# Minibinder against the nucleoid-associated protein DCK95_05025 from Anaerolineae: a review of side-chain changes

Methionine gave this site its character. Several of these long, flexible, nonpolar side chains lined the target's helices, with arginines set among them, so a binder had to offer both greasy surface and well-placed charge. The target, possibly one domain of the full protein, had this sequence: MARGQKGLMDSENLMGQMREMQEHLKVAQKELEKEEISADVRGGAIKITFTGAQECKSVEIDPELLKTLDAAALEGLMMDVINKGLDRVRKHTMKKLGPISGMGR

The binder was a 66-residue minibinder that met the target with two helices. The starting design, which served as the first reference, was: SEKLKEVRKSLKFLKYFKSIKISLYNAAGPGTPSNREERKEIIETLEQIKELRKGLRKLEKELEAQ

Here is the predicted structure of the unmutated complex.
Amino acid sequence: MARGQKGLMDSENLMGQMREMQEHLKVAQKELEKEEISADVRGGAIKITFTGAQECKSVEIDPELLKTLDAAALEGLMMDVINKGLDRVRKHTMKKLGPISGMGR
Amino acid sequence: SEKLKEVRKSLKFLKYFKSIKISLYNAAGPGTPSNREERKEIIETLEQIKELRKGLRKLEKELEAQ
């Protein structure tokens, strides 16, 4: 019995849990930065792609759709697809960085 | 001393992780059924962080007394 180290076994468990959690979070964050999350409206005629770090990577608009829209209609569709994409990124981020026990396993 | 450094690093990490979870909680908003479960999970994680910090602070003081 290691009398002078009372509680050391519990501290080693605690530090081990901390190191594992830190590593899993770092891996999950790096994976998020590389992941692409897309949203679309009008059956794919407008598609926007974000990274998990909320950087917009691309916007794709079907030229045929563009012929049928005025600026106000396009502005509305862009607002819809941007908000849809950001909502998907937020939800994905929460799933990836959620409870400590569920991270990156 | 090496363990003390690791404990202090872990405390800094938990402070950072707490700030991330608070930010996600604020972004989720209070008002929809789909957000309720997400907010509950964040609150539970914040409580886990609180308990881990408490344990690490106690360990830090024990190591400093050596």

On the target, Met15, Met18 and Met21 lay along one stretch of the site and Met94 along another, with Arg19 and Arg90 nearby. The binder's first helix placed Glu6, Ser10, Phe13, Leu14 and Phe17 against this surface, and its second helix added Glu38, Ile42, Leu52, Leu56 and Leu59. None of what follows has been tested at the bench; structures and outcomes alike are computed.

1. The first variant carried Phe13→Met, in the binder's first helix. Phe13 had packed against target residues Met18, Met21, Gln22 and Leu25. The sequence containing Met13 was predicted to bind the target more loosely, so the starting design remained the reference. The model gave no reliable placement for the new side chain. Losing the aromatic ring was a plausible cause, since methionine is nonpolar too.

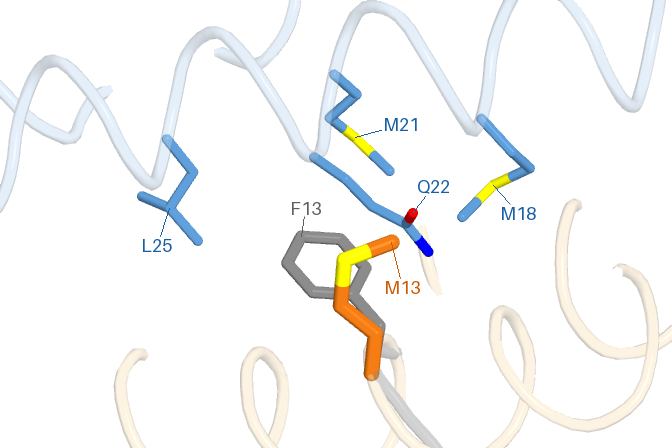
Phe13→Met, with the old side chain in gray, the new one in orange and target residues Met18, Met21, Gln22 and Leu25 in blue, the variant laid onto the earlier design's pose. Here and below, any dashes link polar atoms that lie close in one sampled model; the discussion ignores those that don't recur across predictions.

2. The same position was then changed by Phe13→Tyr, which kept the ring and added a hydroxyl group. The residue replaced was again the phenylalanine against Met18, Met21, Gln22 and Leu25. Summary for Phe13→Tyr: a predicted setback, and the reference stood. No dependable contacts could be read for Tyr13. The added polar group may have suited these largely nonpolar surroundings poorly.

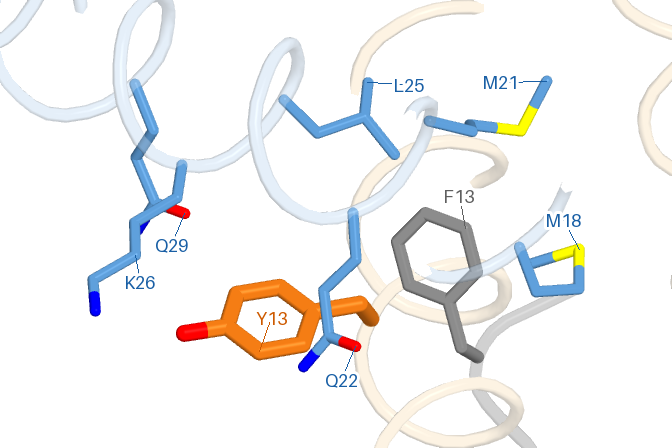
Phe13→Tyr beside target residues Met18, Met21, Gln22, Leu25, Lys26 and Gln29.

3. Glu6→Gln came next, near the start of the first helix. Glu6 had packed on the target's Met15 and Arg19 and formed a salt bridge with Arg19. Relative to the reference, the predicted affinity of this variant was lowered, and the change was not kept. The position of Gln6 was too uncertain to describe. Glutamine is close to glutamate in size but has no charge, so losing the attraction to Arg19 was the likely reason.

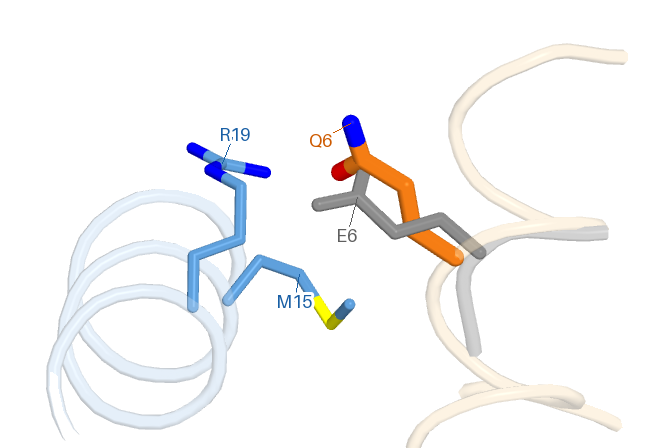
Glu6→Gln near target residues Met15 and Arg19, the variant laid onto the earlier design's pose.

4. In the second helix, Glu38→Arg replaced a residue that had made a salt bridge with the target's Arg90 and packed on Met94. It would seem from the prediction that this change left affinity for the target lower; the reference was unchanged. The modelled pose of Arg38 could not be trusted. The reversal of charge probably turned an attraction to Arg90 into a repulsion.

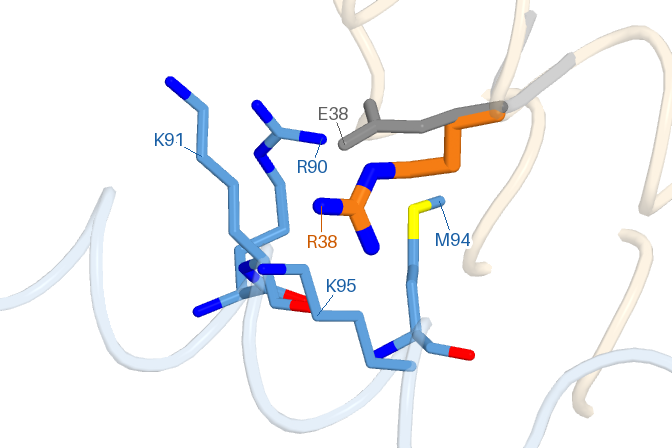
Glu38→Arg near target residues Arg90, Lys91, Met94 and Lys95, the variant laid onto the earlier design's pose.

5. Phe17→Trp enlarged an aromatic residue of the first helix that had packed on the target's Leu25 and Ile100. The sequence containing Trp17 was predicted to bind the target with about unchanged tightness, and the reference was retained. Trp17 kept both contacts and added Leu97, while the binder's Gln48 lost its packing on Ile100. The gain and the loss may have offset each other.

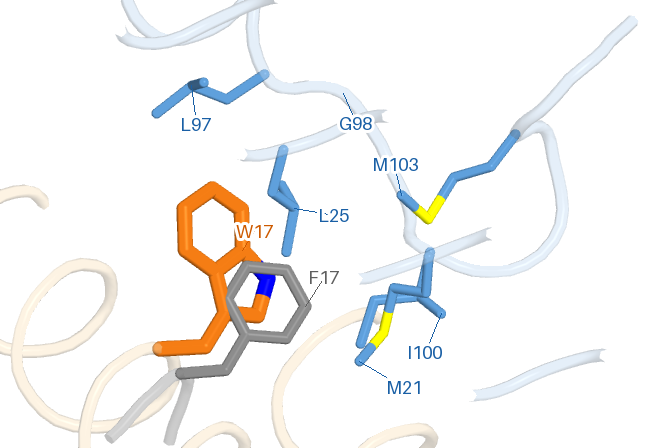
Phe17→Trp among target residues Met21, Leu25, Leu97, Gly98, Ile100 and Met103.

6. Gln48→Trp put a large aromatic side chain on the second helix, where Gln48 had packed on the target's Ile100. Summary for Gln48→Trp: a predicted setback, with the reference kept. The contacts of Trp48 were not resolved with confidence. The much greater bulk may have been hard to fit here, but the model did not show how.

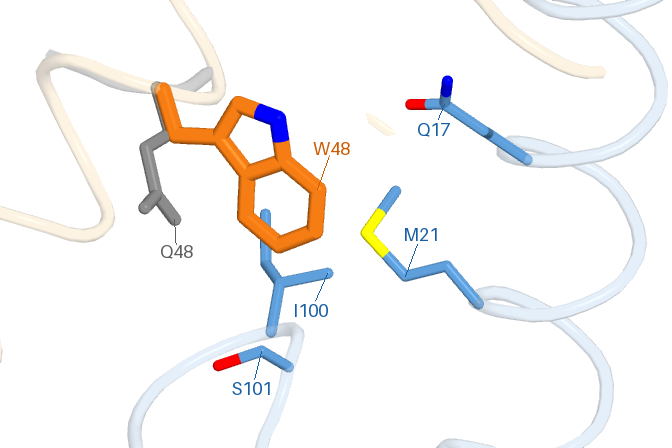
Gln48→Trp near target residues Gln17, Met21, Ile100 and Ser101, the variant laid onto the earlier design's pose.

7. Glu6→Thr returned to the glutamate that packed on the target's Met15 and Arg19 and paired in charge with Arg19. Against the reference, this binder's predicted affinity was lowered, and Glu6 stayed. No firm placement emerged for Thr6. Threonine is shorter as well as uncharged, so it could not have replaced the salt bridge.

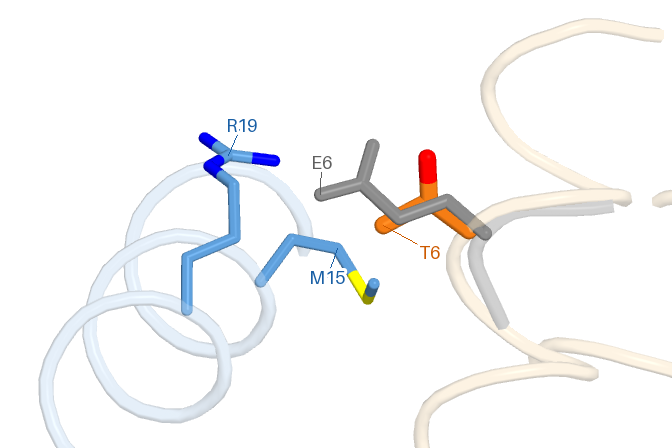
Glu6→Thr near target residues Met15 and Arg19, the variant laid onto the earlier design's pose.

8. Glu6→Leu tested a nonpolar side chain at that same place, again giving up the salt bridge with Arg19 and the glutamate's packing on Met15 and Arg19. It would seem that the change left predicted affinity lower, and the reference did not move. The model was unsure where Leu6 sat. Although leucine might have suited Met15, it offered no charge to Arg19, which was probably the more important loss.

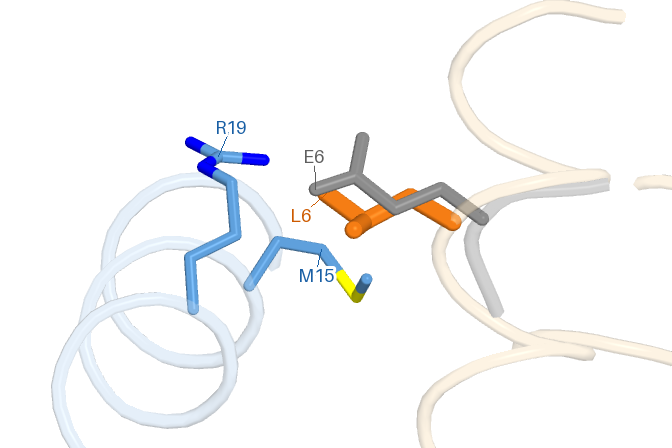
Glu6→Leu near target residues Met15 and Arg19, the variant laid onto the earlier design's pose.

9. Lys3→His altered the edge of the interface, where Lys3 had made only slight contact with the target's Leu8, Ser11 and Glu12. The sequence containing His3 was predicted to bind the target more loosely, and the reference was kept. The new contacts were not defined well enough to read. A weaker positive charge near Glu12 could have contributed, though such slight contacts explained little.

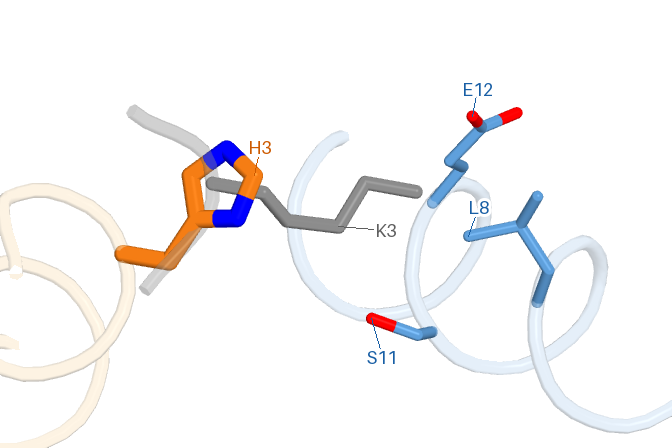
Lys3→His near target residues Leu8, Ser11 and Glu12.

10. Phe13→Leu was a third substitution for the phenylalanine that packed on the target's Met18, Met21, Gln22 and Leu25. Summary for Phe13→Leu: a predicted setback, leaving the starting design as the reference. Leu13 had no pose worth interpreting. Like methionine, leucine is nonpolar but lacks a ring, so the result was consistent with a need for an aromatic side chain here.

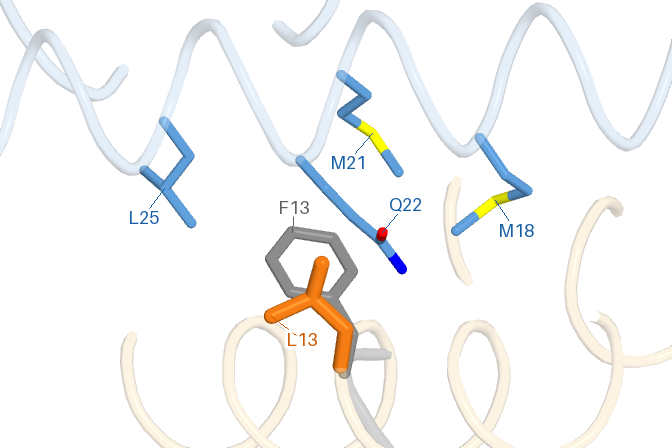
Phe13→Leu near target residues Met18, Met21, Gln22 and Leu25, the variant laid onto the earlier design's pose.

11. Lys21→Phe changed a first-helix residue whose side chain had hydrogen-bonded to the target's backbone at Leu97 and Gly98. Relative to the reference, the predicted affinity of this binder was raised by a large margin, and the variant became the new reference. Phe21 packed on Met94 and Leu97. Elsewhere, the binder's Phe17 and Leu52 gained packing on Met21, and Leu24 on Arg90. A nonpolar ring probably suited Met94 and Leu97 better than a charged lysine.

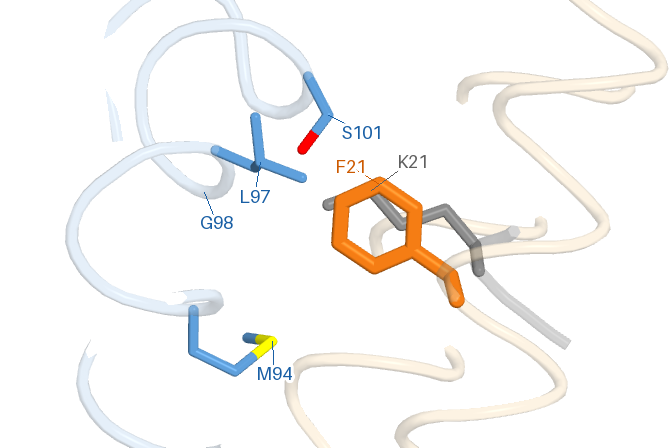
Lys21→Phe among target residues Met94, Leu97, Gly98 and Ser101.

12. Glu38→Lys was made with Phe21 in place. Glu38 still packed on the target's Arg90 and Met94 and held its salt bridge with Arg90. It would seem that this change left predicted affinity far lower, and the Phe21 design remained the reference. Lys38 could not be placed with confidence. As with arginine at this position, a positive charge facing Arg90 was the likely problem.

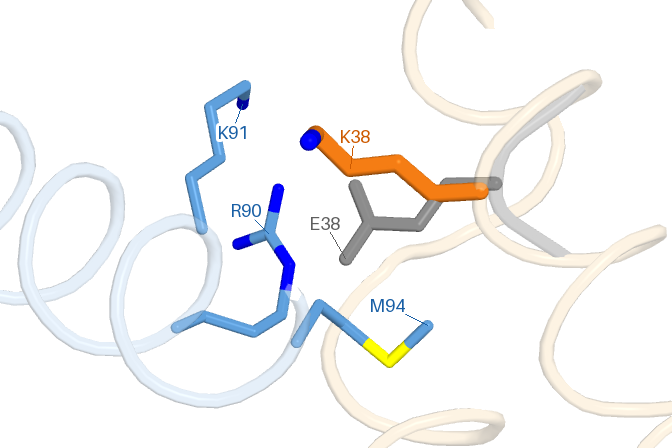
Glu38→Lys near target residues Arg90, Lys91 and Met94, the variant laid onto the earlier design's pose.

13. Leu14→Glu replaced a first-helix leucine that had packed on the target's Met18. The sequence containing Glu14 was predicted to bind the target much more loosely, so the reference held. Glu14 kept no lasting contact with the target, and the binder's Leu24 lost its packing on Arg90. A charged side chain was probably a poor partner for nonpolar Met18.

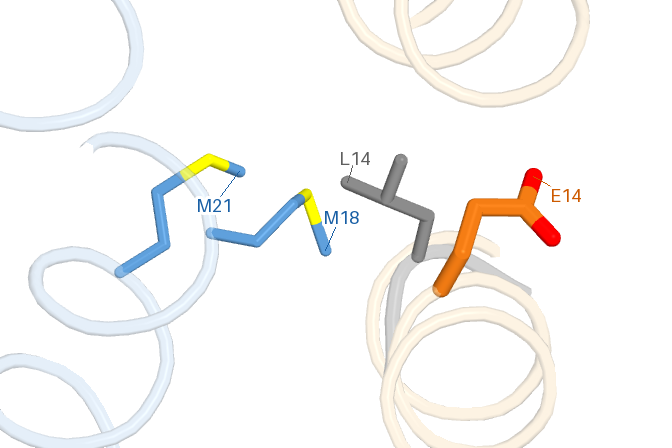
Leu14→Glu near target residues Met18 and Met21.

14. Ser10→Arg enlarged a small residue that had packed on the target's Met18 and hydrogen-bonded to Gln22. Summary for Ser10→Arg: a large predicted setback, and Ser10 was retained. Arg10 kept the hydrogen bond and touched Met15, Met18 and Arg19, so contact was not lacking. The likely cost was its positive charge close to that of Arg19.

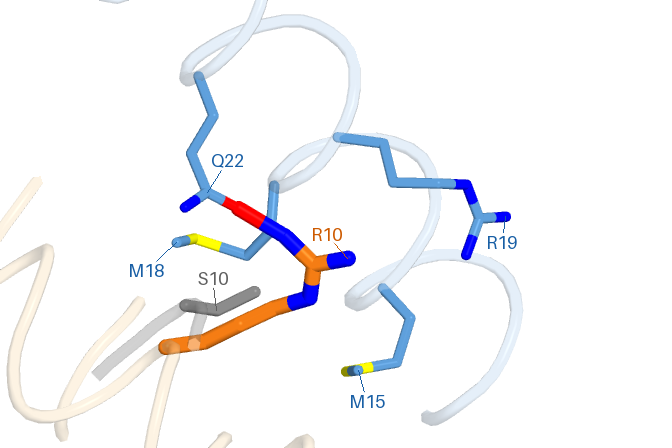
Ser10→Arg among target residues Met15, Met18, Arg19 and Gln22.

15. Leu56→Val trimmed a second-helix side chain that had packed on the target's Leu14 and Met18. Relative to the Phe21 reference, predicted affinity was raised, and the variant carrying both Phe21 and Val56 became the reference. Val56 touched the same two residues, while the binder's Glu38 lost its packing on Met94. These contacts did not explain the gain.

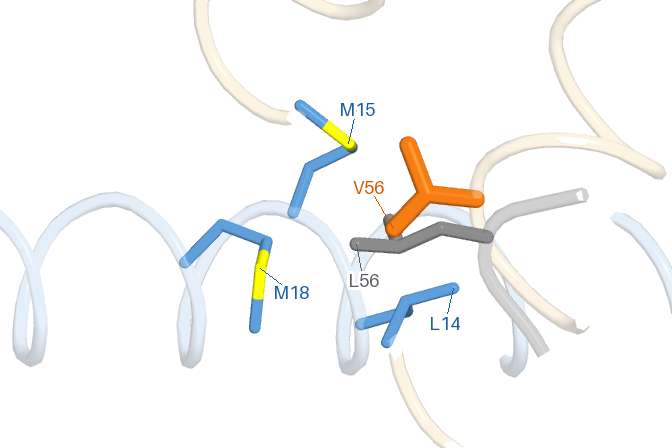
Leu56→Val near target residues Leu14, Met15 and Met18.

16. Thr45→Ile changed a second-helix residue that, in the current reference, only grazed the target's Met94. It would seem that this change left predicted affinity higher, and it was carried forward with Phe21 and Val56. Ile45 packed on Met94 and Gly98. The larger, fully nonpolar side chain probably made better use of this greasy patch.

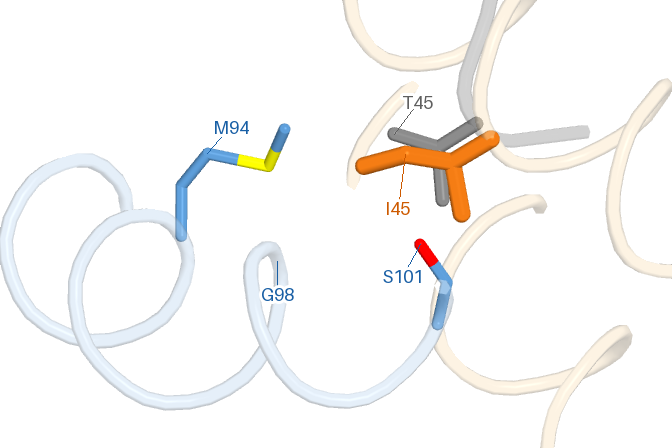
Thr45→Ile near target residues Met94, Gly98 and Ser101.

The best design overall combined Lys21→Phe, Leu56→Val and Thr45→Ile, and its predicted affinity was far higher than that of the starting design. Its sequence was: SEKLKEVRKSLKFLKYFKSIFISLYNAAGPGTPSNREERKEIIEILEQIKELRKGVRKLEKELEAQ

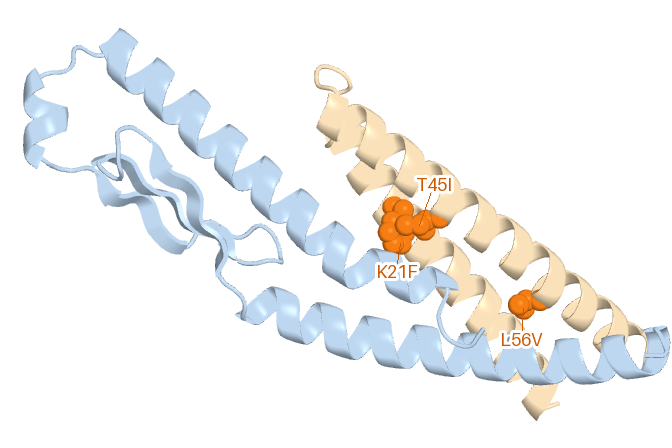
The whole final complex, with the target in pale blue, the binder in pale orange and the side chains that differ from the start shown as orange spheres.

What this target wants from a binder, as far as the predictions go, is a nonpolar surface with acidic residues at two points. They favor phenylalanine at position 13, against Met21, Gln22 and Leu25; methionine, leucine and tyrosine all fared worse there. They favor nonpolar side chains at positions 21 and 45, near Met94 and Gly98, and leucine rather than glutamate at position 14, against Met18. At position 17, phenylalanine and tryptophan looked about equal.

Glutamate is favored at position 6, facing Arg19, where every uncharged replacement fared worse, and at position 38, facing Arg90 and Lys91, where both positively charged replacements did. Small Ser10 is preferred to arginine, which came too near Arg19. Valine is favored over leucine at position 56, for reasons the contacts leave open. The main things to avoid are added positive charge beside the target's arginines and charged side chains against its methionines. Tryptophan at position 48 also looks unpromising, though the cause is unclear.